The binder, an antibody Fv, covers a mostly helical surface of a helix-turn-helix protein from Negativicutes. One helix presents a run of nonpolar and aromatic side chains, bordered by loops and charged residues.

Target: MFAMRYKQIGAKIVYYRMLKSMTQEQLAEKAGISASYLSKIEHGKYAKNLPFTTLLLIAQALDVDVCEIIKE

Starting design: VH: QVQLVQSGAEVKKPGASVKVSCKASGYTSNDYTMNWVRQAPGQGLEWMGDILIEYGLTQYDKKFQGRVTMTRDTSISTAYMELSRLRSDDTAVYYCARTYLDVEDNTIQEVWGQGTTVTVSS VL: DIQMTQSPSFLSASVGDRVTITCRASQGIDKNLAWYQQKPEKAPKRLIYAASNLESGVPSRFSGSGSGTEFTLTISSLQPEDFATYYCQQLFLYPVTFGQGTKLEIK

Co-folded model of the target and the binder:
């Protein structure tokens, strides 16, 4: 049901990561998650098991409001 | 080192379309965003949009929405920007730009194409 | 959209001068700001990212400072090759926006 929304959330994370000139490794380290896990999130995989607290940590590491990642 | 080489200058009439290419050379991956920025003669820099190369997903400035299409062909490491229904005020130099990881420094670097001059005249 | 306003629009200076260029954002952007140098008929070159971090290969006479809404690019001792147009760019939110530019000329 929400597969497209999870792909959009992943794409927003990549958009902001690239905007802030960060590698996956740099963002993952700053957010306190593995680079492998971040890669899955960015590709919209395992989004149904993605904790909201993980999104908050990613948004904090990107220095953006989590709403910018979630909104369409 | 990543280098970006753009297609050559174009002269177009109002109402036509133009498609500018931007080919990446050197070591590169598909995990990046290609940005397109234009500059009219004597004017400042104007961001047009970008494309996530691996995903093919695009984001455009609203002033170009409906007239611009950004695409890519990952098999030849090339990104494209097409602008339709050209007007004389679309006369500008069009740049592609991206970031890449410099593995020696573990730093993100930025590289720009040389620019493509598009002249729209009647 | 976030508007970026540079001052001055034009600046005349001599080799060896200390030069400051200011950039103001229409809303808080934290440190999400870059500075670019552009010479005639050339692509822009990024000098500074994240407000204060010097790009690899950029001379140490360039420095950036600021956070929030007010940002400054400083050239501590102007060299002949520094005469160019300078742009700030906000990278806080889409769409990406540039300042209008500051042209630095030889006095």

All structures and outcomes here are computed predictions, plausible but untested by experiment. Numbering is sequential along each chain, and binder residues are marked VH or VL.

## Round 1: VL 32

VL N32 hydrogen-bonds to target K20 and D63 and rests against K20. What does N32→S do?

The variant scores below the starting design, which remains the baseline. No reliable pose emerges; serine may be too short to bridge both partners.

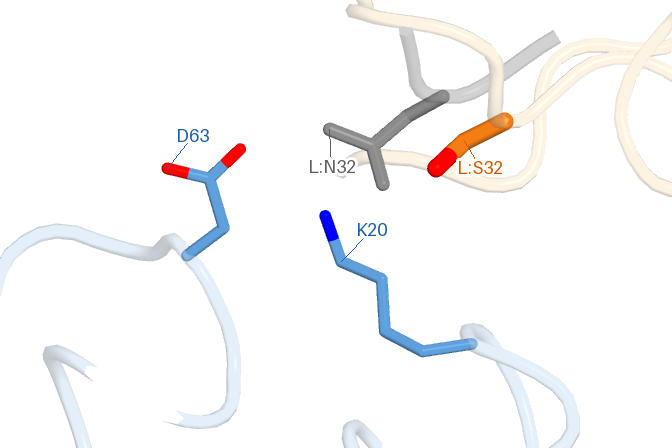
VL N32→S, with the old side chain gray, the new one orange, and target K20 and D63 blue. Only one of the repeated predictions is pictured each time, with dashes for its possible hydrogen bonds; the text counts only contacts that most of the models share.

## Round 2: VL 93

VL L93 lies against target Y16 and E68. How does L93→N fare?

Predicted affinity holds about level, and the baseline stays. Asparagine only grazes those residues and several other contacts shift, suggesting that this leucine contributes little.

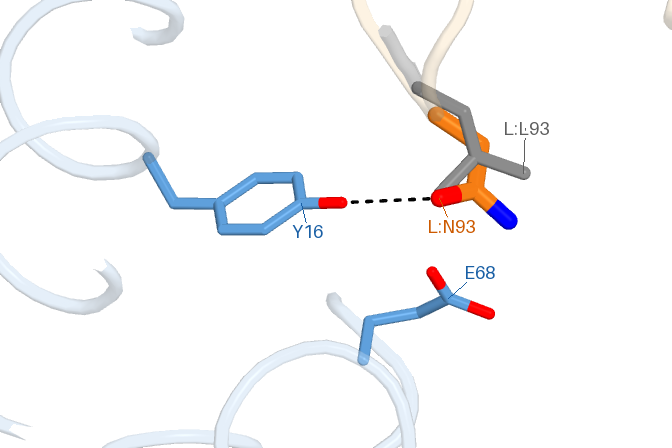
VL L93→N beside target Y16 and E68.

## Round 3: VH 50

VH D50, in CDR-H2, touches target Y15. What follows from D50→L?

The modelled interface deteriorates, and the binder cannot be placed with confidence. Leucine could suit an aromatic ring, but the tyrosine's hydroxyl may need a polar neighbour.

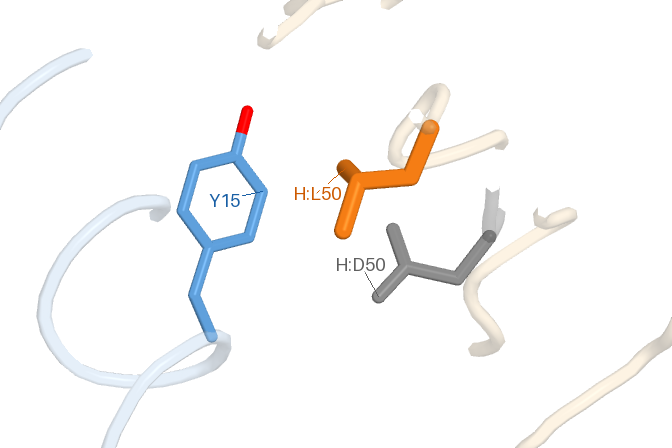
VH D50→L beside target Y15.

## Round 4: VH 32 and VL 32

VH Y32 brushes target M18, while VL N32 bonds to target K20 and D63. What happens with VH Y32→K plus VL N32→R?

The pair scores below the baseline, without a dependable pose. Arginine may crowd or repel target K20, though neither change is isolated.

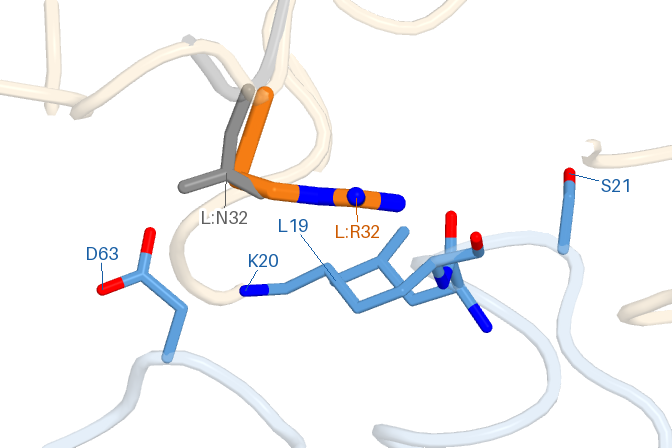
VL N32→R, laid onto the earlier pose, near target K20 and D63.

## Round 5: VH 33

VH T33, in CDR-H1, sits against target M18. What does T33→I bring?

Predicted affinity rises, and this becomes the baseline. Isoleucine contacts both Y15 and M18 on the target, probably suiting that nonpolar patch better than threonine's hydroxyl. Among other shifts, VH D50 gains a hydrogen bond to target Y15, while VH D31 loses its salt bridge to target R17.

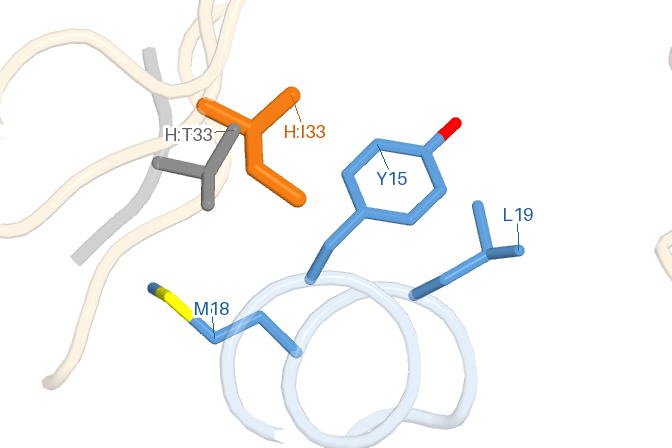
VH T33→I among target Y15, M18 and L19.

## Round 6: VH 55 and VL 49

VH Y55 covers target A11 and V14 and hydrogen-bonds to the target's E42 backbone; VL Y49, in the framework, meets target S21. How do VH Y55→V and VL Y49→N fare together?

The modelled interface deteriorates. Neither smaller residue keeps a steady hold on the target, and contacts gained elsewhere apparently fail to compensate. Either loss could be responsible.

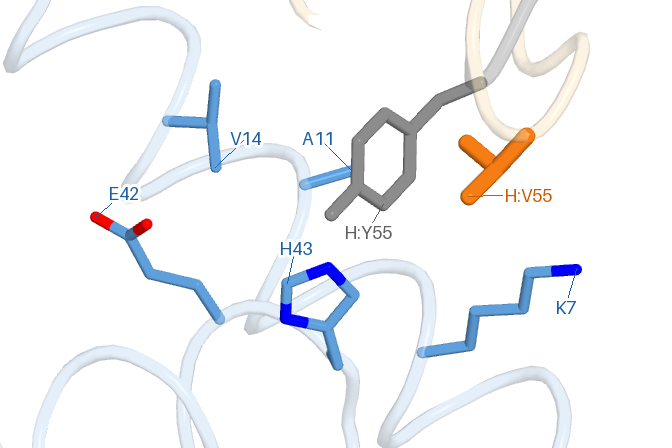
VH Y55→V near target A11, V14 and E42.

## Round 7: VH 33

VH I33 contacts target Y15 and M18. Where does I33→F lead?

Predicted affinity falls sharply, with no trustworthy pose. The rigid ring is probably too bulky for a space that accommodates isoleucine.

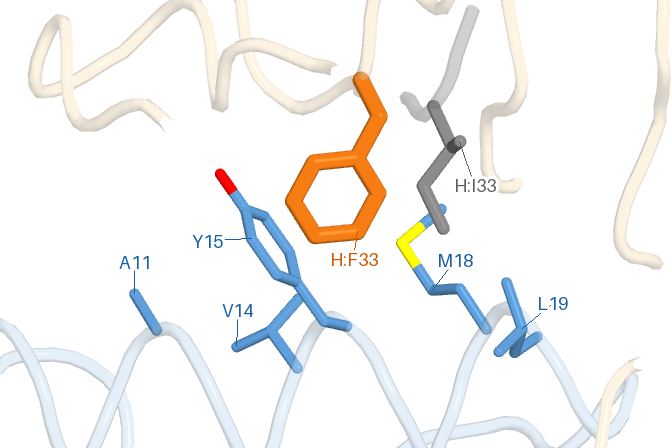
VH I33→F near target Y15, M18 and L19.

## Round 8: VH 33 and VH 52

VH I33 meets target Y15 and M18, and VH L52 nestles against target A11, V14 and Y15. What comes of I33→T with L52→N?

The variant scores far below the baseline and has no reliable placement. Both changes put polar groups against a nonpolar patch, a plausible cost that this round cannot divide between them.

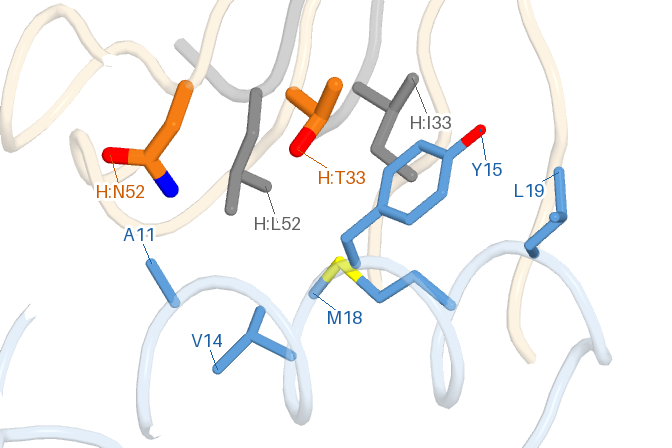
VH I33→T and L52→N facing target A11, V14, Y15 and M18.

## Round 9: VL 32

VL N32 links target K20 and D63 through hydrogen bonds. What is the effect of N32→K?

The modelled interface deteriorates badly, leaving the pose uncertain. Lysine might pair with target D63, but brings length and positive charge close to target K20. Given the serine result, asparagine's size and ability to both donate and accept hydrogen bonds seem important.

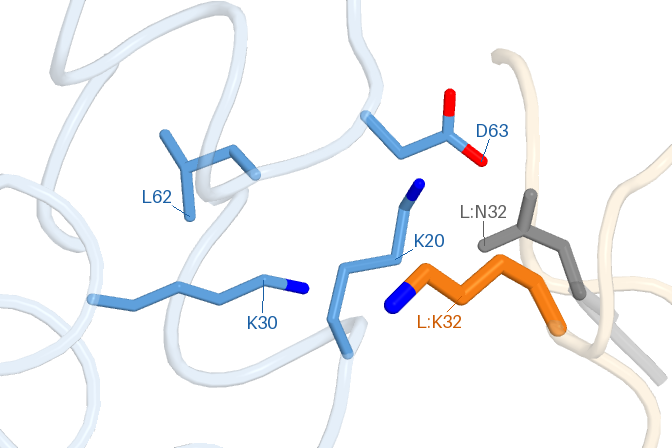
VL N32→K, laid onto the earlier pose, near target K20 and D63.

## Round 10: VH 52

VH L52 lies against target A11, V14 and Y15. What does L52→N do alone?

Predicted affinity falls steeply, and no convincing pose appears. This change is damaging even with VH I33 present, probably because burying an amide sacrifices its hydrogen bonds to water.

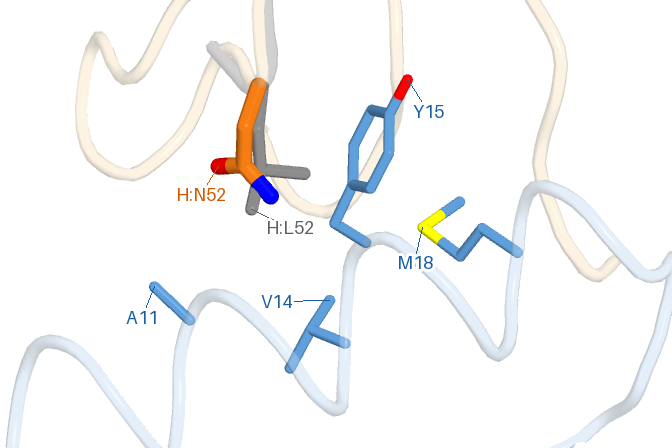
VH L52→N, laid onto the earlier pose, near target A11, V14 and Y15.

## Round 11: VL 30 and VL 96

VL D30 touches the like-charged target D63, while VL V96 makes no lasting target contact. How does D30→N with V96→L compare?

The modelled interface improves greatly, and both changes enter the baseline. VL N30 hydrogen-bonds to target D63, and VL L96 reaches target L19, as does VH I33. VH Y55 loses its backbone hydrogen bond to target E42. Relieved repulsion and fuller packing may both help, but their shares are unknown.

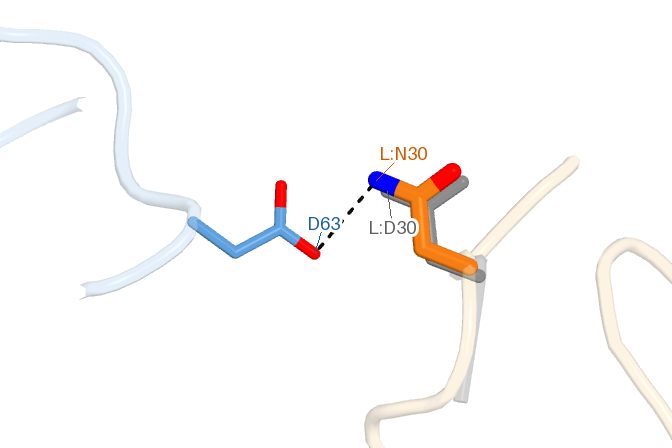
VL D30→N beside target D63.

## Round 12: VH 108

VH I108, in CDR-H3, rests on target loop residues S21 and M22. What does I108→L do?

It scores below the baseline. Leucine touches the same residues, and although VH L57 loses contact with target Y15, the contacts offer no clear explanation.

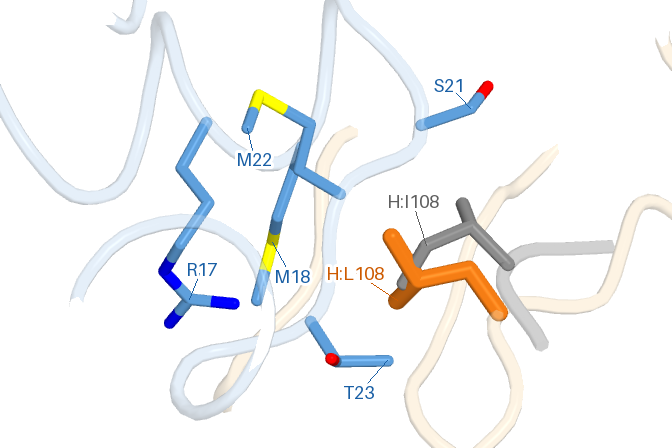
VH I108→L near target S21, M22 and T23.

## Round 13: VL 94

VL Y94, in CDR-L3, hydrogen-bonds to target Y15 and presses against it and target Y16. What follows from Y94→L?

Predicted affinity rises, and the change joins the baseline. Leucine only skims both tyrosines; VH Y55 regains its bond to target E42, while VH I33 loses target L19. The thinner local contact does not explain the gain, though a smaller residue may let the binder settle differently.

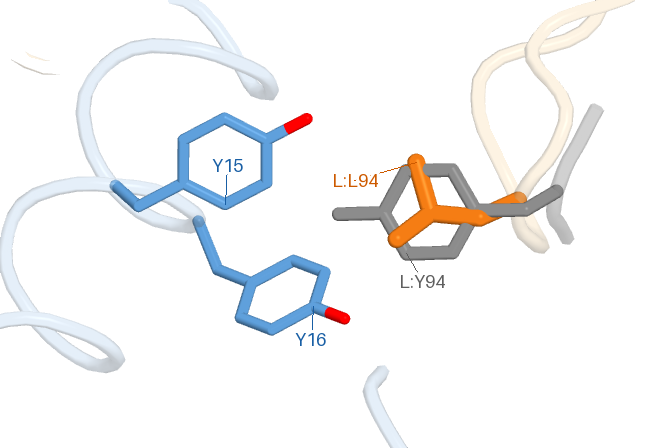
VL Y94→L beside target Y15 and Y16.

## Round 14: VH 101

VH L101, in CDR-H3, lightly touches target M18 and T23. How does L101→F fare?

It scores about level with the baseline and is not kept. The ring settles against target T23, apparently adding little.

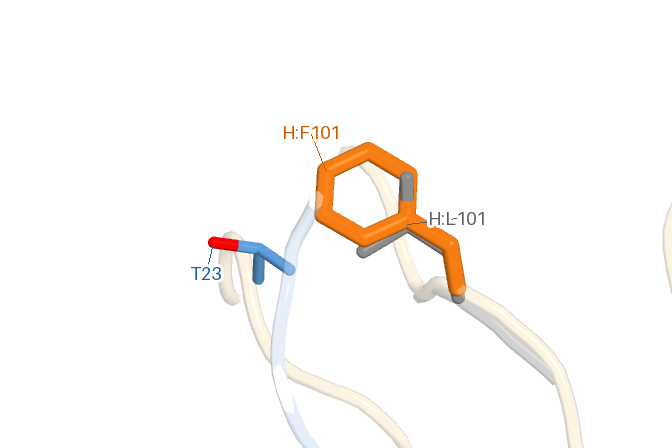
VH L101→F beside target T23.

## Round 15: VH 99 and VH 101

VH T99 grazes target M18, and VH L101 grazes target M18 and T23. What results from T99→W with L101→T?

The modelled interface deteriorates. Tryptophan finds no stable contact, and threonine merely brushes target S21. VH I108 loses target M22, and VL R46 loses its hydrogen bond to target S21, suggesting that the pair disturbs the fit along this loop.

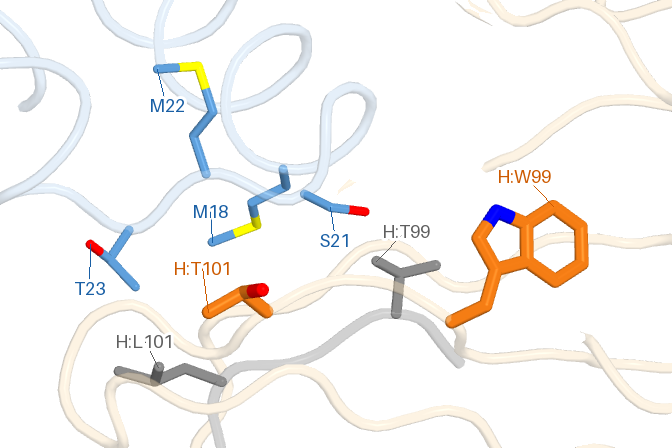
VH T99→W and L101→T near target M18, S21, M22 and T23.

## Round 16: VL 92

VL F92 makes glancing contact with target K20 and D63. What does F92→Y do?

Predicted affinity is essentially unchanged, and the baseline stays. Tyrosine's contact is just as faint, so its hydroxyl seems to find no useful partner.

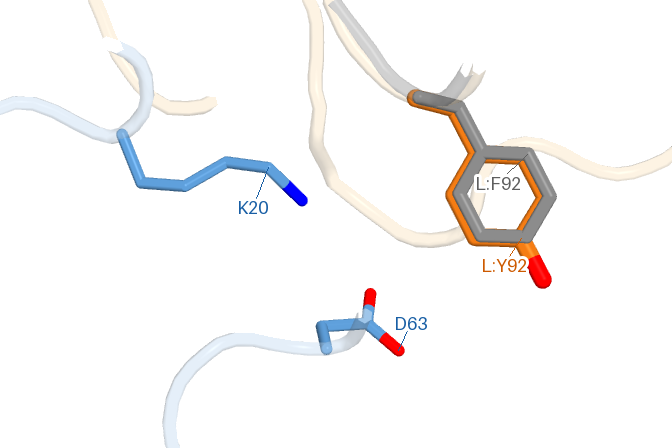
VL F92→Y near target K20 and D63.

## What the target favors

The best design carries VH T33→I with VL D30→N, Y94→L and V96→L. It scores far above the start, with a confidently modelled interface.

Final design: VH: QVQLVQSGAEVKKPGASVKVSCKASGYTSNDYIMNWVRQAPGQGLEWMGDILIEYGLTQYDKKFQGRVTMTRDTSISTAYMELSRLRSDDTAVYYCARTYLDVEDNTIQEVWGQGTTVTVSS VL: DIQMTQSPSFLSASVGDRVTITCRASQGINKNLAWYQQKPEKAPKRLIYAASNLESGVPSRFSGSGSGTEFTLTISSLQPEDFATYYCQQLFLLPLTFGQGTKLEIK

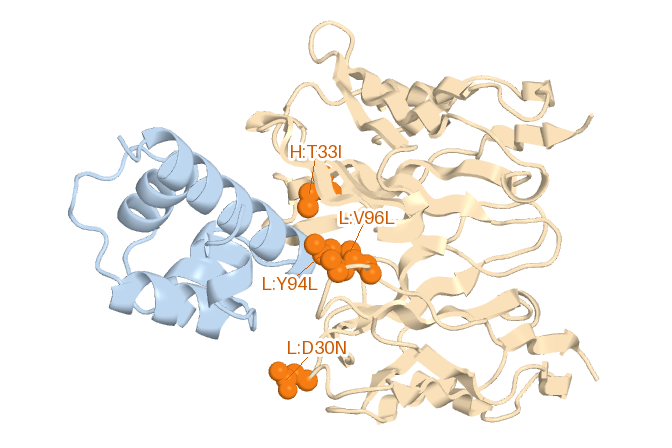
The final complex, with the target pale blue, the binder pale orange, and side chains that differ from the start as orange spheres.

Along the target helix from A11 to L19, the predictions favor medium-sized aliphatic side chains: VH I33 and L52, with VL L91 and L96 meeting target L19. Polar VH D50 partners target Y15, VH Y55 reaches the target's E42 backbone, and leucine is preferred to tyrosine at VL 94.

Around target K20 and D63, they favor the neutral amides of VL N30 and N32. The target loop at S21 and M22 is held by VH I108, with VL R46 and Y49 at S21.

The predictions argue against an aromatic ring at VH 33, a polar residue at VH 52, leucine at VH 50 or 108, a shorter or positive side chain at VL 32, and probably a negative charge facing target D63.